Designing a minibinder for a Lachnospiraceae phage portal protein

Target sequence: MGDLKYFLMDNALKNKGEYVFVSDRFKDEKGNVQKWYIAPVTERENEDIKRSVGFFDGVVKDNVEKYICKLCVRCVKNPDLNSVQLQESYGVFGGEALLKTMLYAGEYSNLVKAVREINGFDKKFEDIKEEAKN

Starting binder sequence: MSIEELEELEKKLEKILEQLIDLVEDIEEAAAKGIPSDVGLDVDHIKFIIQLIKWMIEEIRKARRRLAQ

Folding the sequences together gives this model.
């Protein structure tokens, strides 16, 4: 069947994440723009996010935007959106509220695009498109 | 929800899925041709909607199979 050893966790190349440009409003003391560090989610994590929004719970509170925001919060590793200090500086509670408060609309859209790319969802969209033709 | 209701919902979602895929293709084709658009459509959000609808369709199919047993 092929060699199992090439598929063991220790041999798997890990996606270490990427530094991405989200906004130029966060600078260090020298004026250098701080990039955001994002990493992809596993399929288990993605399923957990989908379940947490409750698409089929019978109450229509969940939506696509709730899923997208939760996914972004899970993918962002720096800045730490779960930091109480950071959330308090924006007067909010929770990483989702923080993300939507601290970023302008265009900046949030830039983050969403980067999160989509790092998770390989463009390939998934192409697969769905091909299945729909059949 | 009954089997019949699940089947009808599945069909509606499949139609919406096809229409959204067509919409994305039209938007991307226009952008590739350099045709200006006054509508700032967020294609990435639409692609997320498509993926989630596909997931919903798959969950409905699982539910229908369980009810048919």
């Amino acid at each position: 069947m092929g060699d199992l050893k090439y598929f063991l966790m220790d041999n798997a190349l890990k996606n270490k994440g990427e530094y991405v440009f989200v906004s130029d409003r966060f600078k260090d003391e020298k004026g250098n723009v701080q990039k955001w560090y994002i990493a992809p989610v596993t399929e288990r994590e993605n399923e957990d996010i989908k379940r947490s929004v409750g698409f089929f719970d019978g109450v229509v509170k969940d939506n696509v935007e709730k899923y997208i925001c939760k996914l972004c919060v899970r993918c962002v590793k720096n800045p730490d959106l779960n930091s109480v200090q950071l959330q308090e500086s924006y007067g909010v509670f929770g990483g989702e509220a923080l993300l939507k408060t601290m970023l302008y609309a265009g900046e949030y859209s830039n983050l969403v695009k980067a999160v989509r790319e790092i998770n390989g969802f463009d390939k998934k969209f192409e697969d769905i498109k091909e299945e729909a033709k059949n | 929800m009954s089997i019949e209701e699940l089947e009808e919902l599945e069909k509606k979602l499949e139609k919406i899925l096809e229409q959204l895929i067509d919409l994305v293709e039209d938007i991307e084709e226009a952008a590739a041709k350099g045709i200006p658009s006054d509508v700032g459509l967020d294609v990435d959000h639409i692609k997320f909607i498509i993926q989630l609808i596909k997931w919903m369709i798959e969950e409905i199919r699982k539910a229908r199979r369980r009810l048919a047993q």

All structures and binding effects described here come from computer prediction, not from laboratory measurement.

1. Would mutating the binder's lysine 12 to glutamate and isoleucine 60 to valine strengthen its predicted grip? Yes, the modelled grip is stronger, and this mutant becomes the working design. The starting binder has no reliable placement on the target, whereas now Val60, in the second helix, rests against target Phe56, and Glu12, in the first, grazes target Val60. Neither mutation can be credited alone.

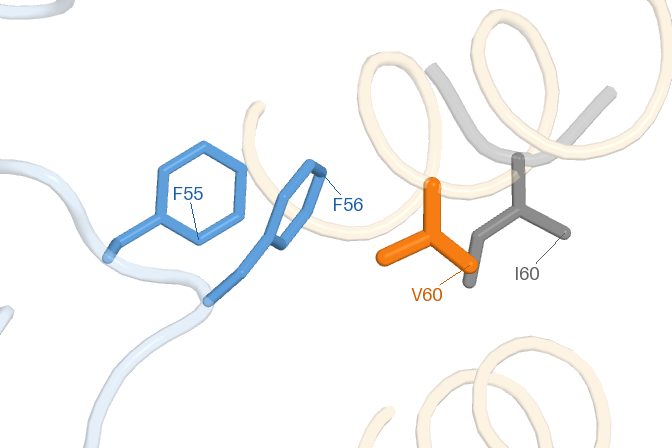
Binder isoleucine 60 to valine beside target Phe55 and Phe56, with the old side chain gray, the new one orange and target residues blue. Throughout, dashed lines are the polar contacts of just the one model drawn; the discussion ignores those that don't recur across predictions.

2. Do isoleucine 16 to tryptophan, valine 24 to phenylalanine and glutamine 51 to tyrosine favour modelled binding? They strongly disfavour it in the prediction, and the working design stays. The original residues meet target Val60, Phe125 and Phe121 respectively, only Val24 firmly. The mutant cannot be placed reliably, perhaps because the added rings crowd the interface.

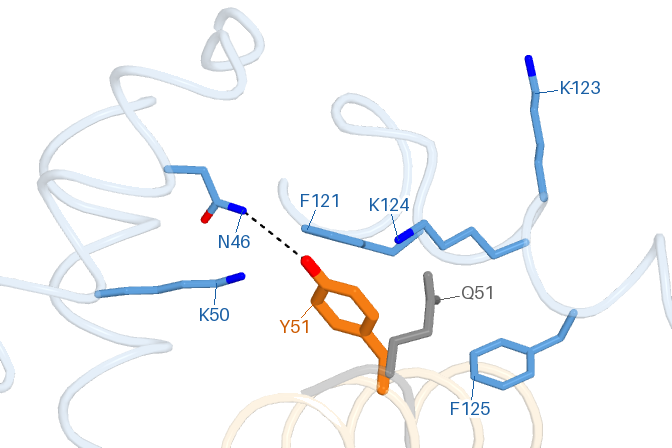
Glutamine 51 to tyrosine, with target Lys50, Phe121 and Phe125.

3. Which is predicted to bind more tightly, the working design or a mutant with leucine 9 to arginine and valine 39 to proline? The mutant is, by a wide margin, and it takes over. Leu9, in the first helix, lies against target Phe56. Arg9 keeps that contact, adds packing with target Asp57, and hydrogen-bonds to the backbone of target Phe55, Asp57 and Gly58. Arginine's long stem and polar tip plausibly suit this loop. Binder loop position 39 makes no lasting contact either way, though proline may contribute by stiffening it.

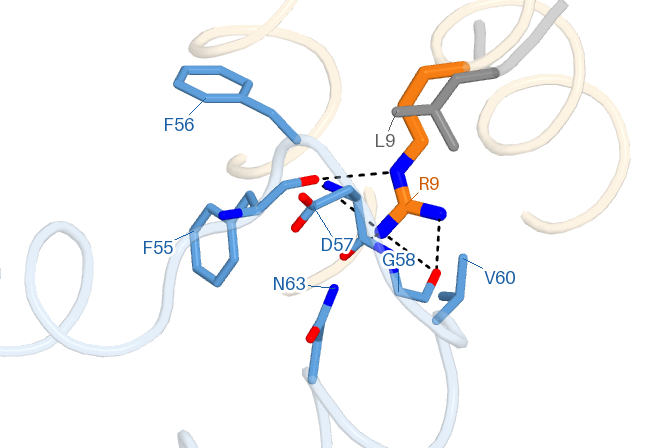
Leucine 9 to arginine, with target Phe55, Phe56, Asp57 and Gly58.

4. Do histidine 45 to tyrosine and methionine 56 to tryptophan improve or worsen predicted binding? They worsen it greatly and are dropped. Tyr45 presses on target Ile68 and Val112, which histidine only brushes. However, Met56 fits among target Phe55, Asn63 and Val64, while Trp56 retains only Phe55. A flexible side chain may suit that spot better than a rigid ring.

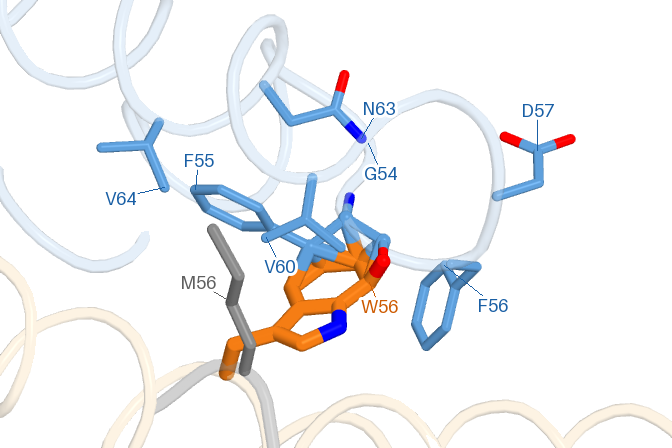
Methionine 56 to tryptophan, with target Phe55, Asn63 and Val64.

5. Do leucine 6 to tryptophan and valine 24 to leucine hurt or help? They hurt modelled binding and are not kept. Both first-helix positions retain their partners, target Phe56 and Phe125 respectively. Elsewhere some contacts form, but binder Asp42 loses its salt bridge to target Arg116, and binder Phe48 leaves target Tyr67. The larger side chains may shift how the binder sits.

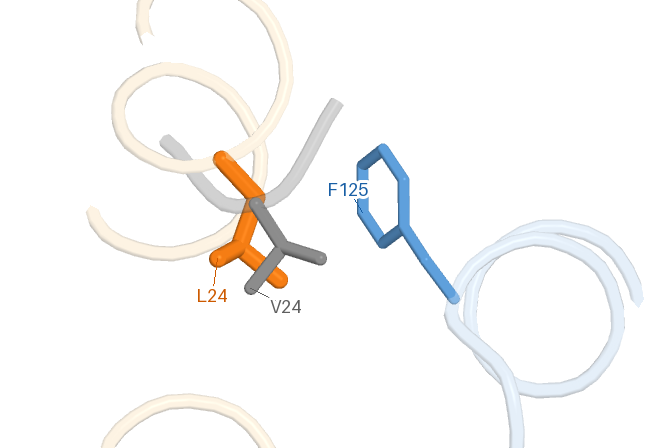
Valine 24 to leucine, with target Phe125.

6. Which way does predicted binding move with glutamate 18 to lysine, glutamate 25 to aspartate and aspartate 38 to proline? It moves upward, making this the working design. Asp25, in the first helix, preserves glutamate's packing and salt bridge with target Lys129. Positions 18 and 38 have no persistent target partner before or after, so the contacts leave the gain unexplained.

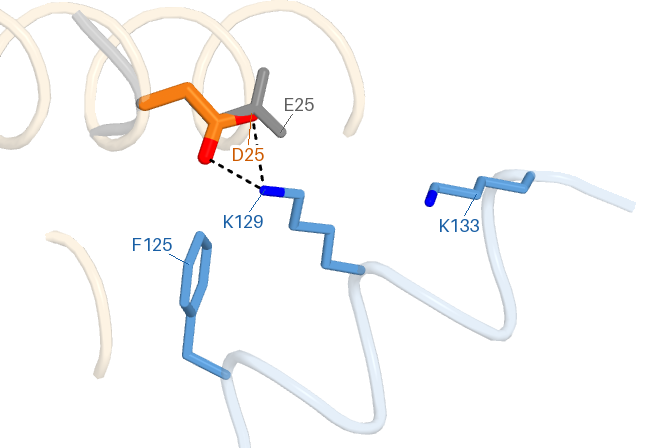
Glutamate 25 to aspartate, with target Phe125, Lys129 and Lys133.

7. Would lysine 47 to asparagine and phenylalanine 48 to tyrosine be expected to strengthen the grip? No, the computed grip is much weaker, so both are discarded. In the second helix, Lys47 lies along target Asp122 and Phe125, contacts the shorter asparagine loses. Phe48 nestles among target Tyr67, Ile68, Arg116 and Phe121, but Tyr48 keeps only Arg116 and Phe121. Its hydroxyl may fit this largely hydrophobic site poorly.

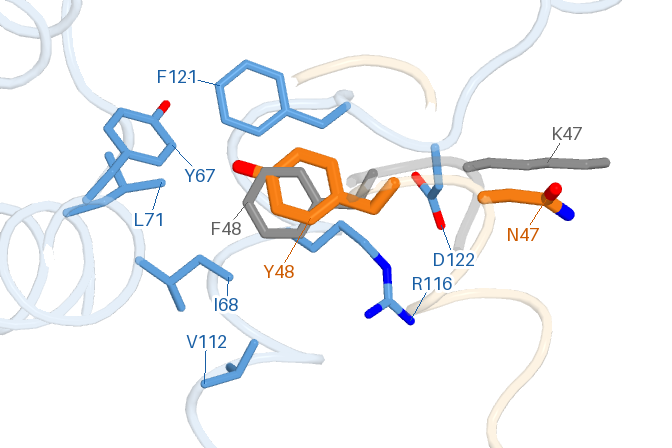
Phenylalanine 48 to tyrosine and lysine 47 to asparagine, with target Tyr67, Ile68, Arg116, Phe121 and Asp122.

8. Do isoleucine 21 to valine and glutamine 51 to alanine favour computed binding? They are predicted to disfavour it, and the working design stands. Ile21 spans target Phe125 and Lys129, whereas Val21 trades Phe125 for Ala132. Ala51 only skims target Ile128, against which glutamine packs. Shortening both side chains probably loosens the fit along this target helix.

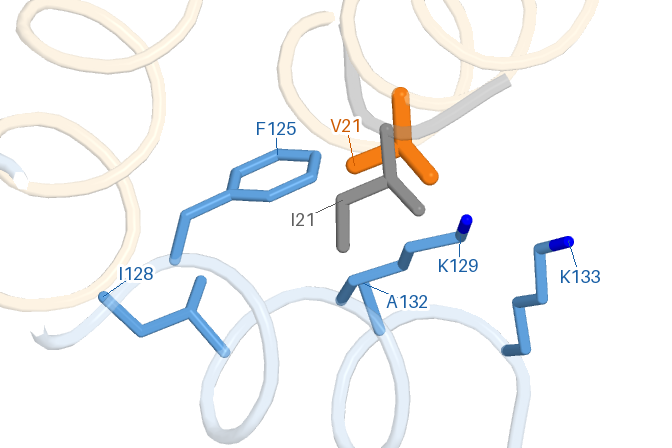
Isoleucine 21 to valine, with target Phe125, Lys129 and Ala132.

9. Which is predicted to bind more tightly, the working design or a mutant with isoleucine 16 to tryptophan, leucine 52 to phenylalanine and methionine 56 to tyrosine? The working design is, by far, and it remains. Position 16 still meets target Val60, and Phe52 exchanges target Ile68 for Val64. Tyr56 gains a hydrogen bond to target Phe55's backbone but loses target Asn63 and Val64. Binder Arg9 also loses contacts with target Phe56 and Asp57, suggesting that the extra bulk displaces it.

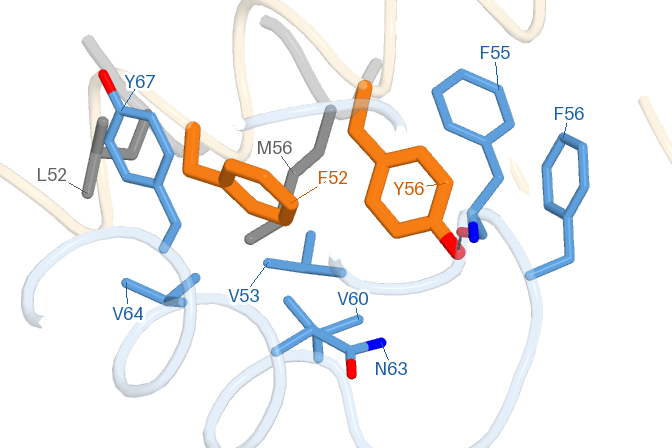
Methionine 56 to tyrosine and leucine 52 to phenylalanine, with target Phe55, Val64 and Tyr67.

10. Do alanine 31 to glutamate and lysine 62 to glutamate improve or worsen modelled binding? Neither; the prediction looks neutral, and they are not adopted. These helical positions make no lasting target contact before or after, which probably explains why the added negative charge matters little.

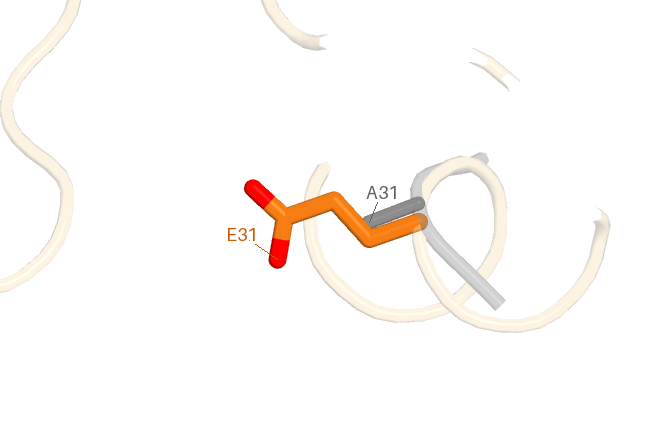
Alanine 31 to glutamate, with no target residue near enough to draw.

11. Do isoleucine 21 to arginine, histidine 45 to aspartate and glutamine 51 to proline hurt or help? They badly hurt predicted binding and are set aside. Asp45 forms a salt bridge with target Arg116. However, Arg21 gives up target Phe125 and Lys129, Pro51 gives up target Ile128, and binder Asp25 loses its salt bridge. Arginine may be repelled by target Lys129, and proline may distort the second helix.

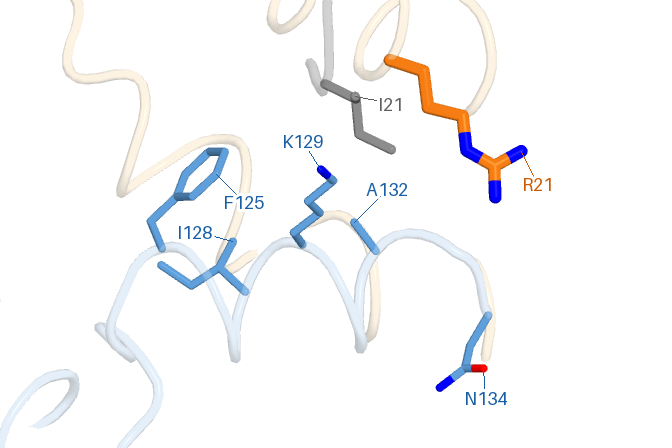
Isoleucine 21 to arginine, with target Phe125, Ile128 and Lys129.

12. Which way does modelled binding move with leucine 13 to lysine and lysine 47 to phenylalanine? It falls sharply, and the working design is retained. Lys13 still meets target Val60, but brings a charge to a hydrophobic contact. Phe47 keeps target Phe125 and loses Asp122, which presumably suits a positive partner. Binder Arg9 also loses hydrogen bonds to the target loop.

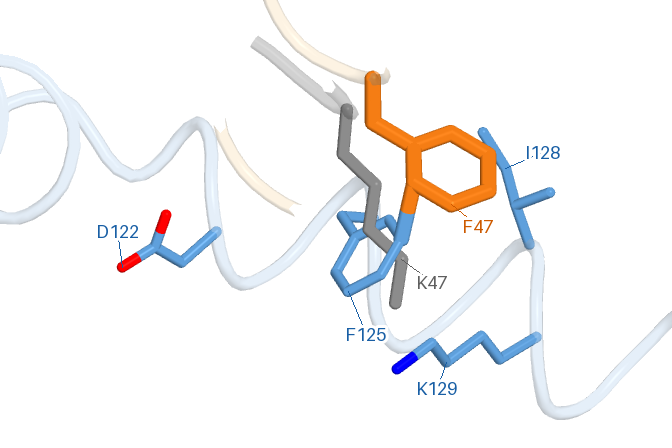
Lysine 47 to phenylalanine, with target Asp122 and Phe125.

13. Would isoleucine 16 to glycine, isoleucine 21 to valine and glutamine 51 to histidine be expected to strengthen the grip? No, the predicted grip weakens greatly, and none is kept. His51 reaches target Phe121 and Lys124 as well as Ile128. Yet Gly16 loses target Val60, and Val21 leaves target Phe125 and Lys129, merely grazing Ala132. Lost packing and glycine's tendency to loosen helices could both contribute.

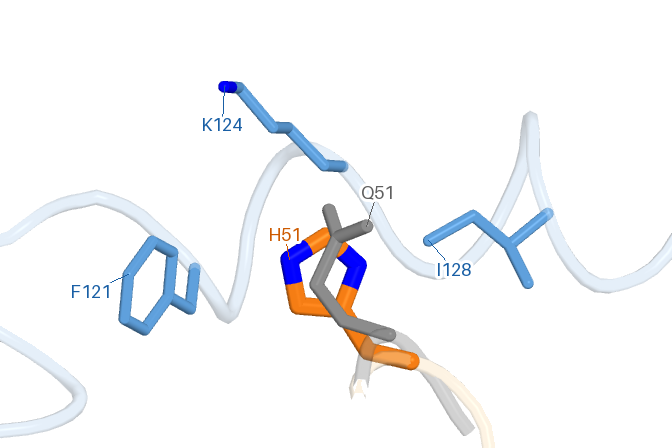
Glutamine 51 to histidine, with target Phe121, Lys124 and Ile128.

14. Do phenylalanine 48 to leucine and glutamate 59 to aspartate favour predicted binding? They heavily disfavour it and are rejected. Phe48 sits among target Tyr67, Ile68, Arg116 and Phe121, and Glu59 against target Phe55, but the mutant has no dependable placement. Leucine may be too small to replace the ring.

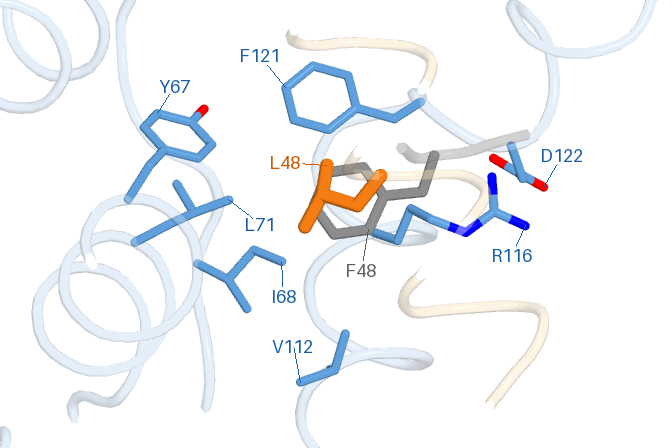
Phenylalanine 48 to leucine, with target Tyr67, Ile68, Arg116 and Phe121.

15. Which is predicted to bind more tightly, the working design or a mutant with glutamate 12 to lysine and valine 60 to isoleucine? Neither; they look equivalent in the prediction, so Glu12 and Val60 stay. Ile60 rests on target Phe56 as valine does, and Lys12 loses only a faint contact with target Val60. This reverses the first mutant's changes, which apparently matter little once the later mutations are present.

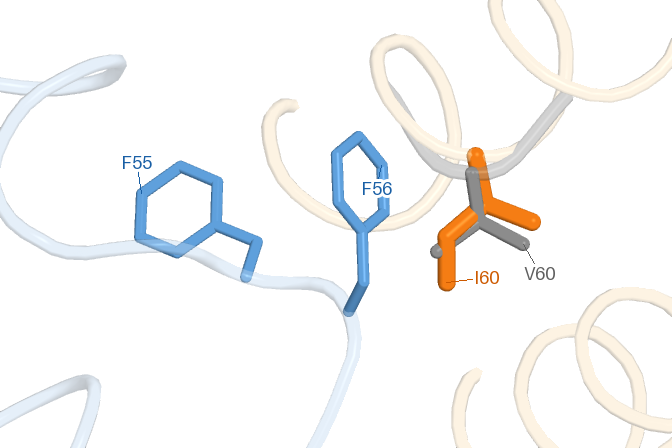
Valine 60 to isoleucine, with target Phe55 and Phe56.

16. Do glutamine 51 to isoleucine, leucine 52 to valine and glutamate 59 to aspartate improve or worsen computed binding? It hardly changes, and the working design stays. Ile51 keeps target Ile128 and adds Lys124, Val52 trades target Ile68 for Val64, and Asp59 still meets target Phe55. Aspartate's tolerance here suggests that losing Phe48 was the main problem in mutant 14.

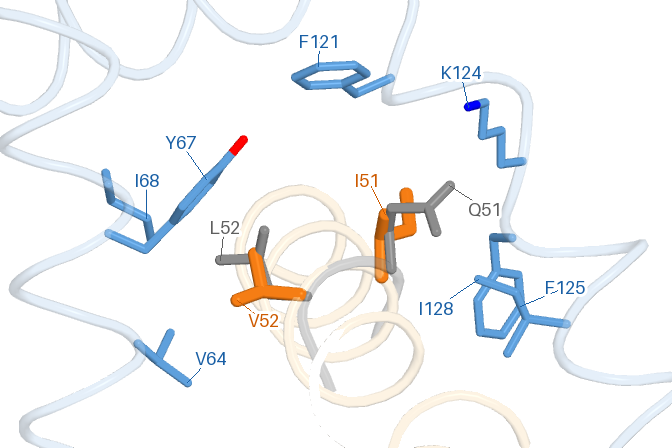
Glutamine 51 to isoleucine and leucine 52 to valine, with target Val64, Tyr67, Lys124 and Ile128.

The best design overall is mutant 6, which also carries the mutations of mutants 1 and 3. It has a confidently modelled interface and far better predicted binding than the start.

Final binder sequence: MSIEELEEREKELEKILKQLIDLVDDIEEAAAKGIPSPPGLDVDHIKFIIQLIKWMIEEVRKARRRLAQ

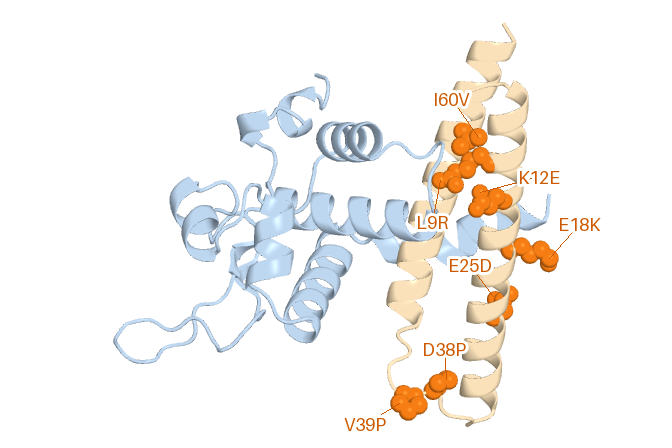
The final complex, with the target pale blue, the binder pale orange and side chains that differ from the start as orange spheres.

For this target, the predictions favour arginine at binder position 9, hydrogen-bonding to the loop from target Phe55 to Gly58. They favour phenylalanine at 48, among target Tyr67, Ile68, Arg116 and Phe121, and flexible methionine at 56, against target Phe55, Asn63 and Val64. Aliphatic side chains suit binder positions 13 and 16, on target Val60, and 21 and 24, on target Phe125. The favoured charges are an acid at 25 for target Lys129, Asp42 for target Arg116, and Lys47 beside target Asp122.

Binder positions 12, 31, 59, 60 and 62 appear tolerant. The predictions argue against bulkier residues at 16, 24 and 56, positive charges at 13 and 21, replacing Phe48, and glycine or proline within the contacting helices. Because every mutant combines several mutations, these preferences remain inferences.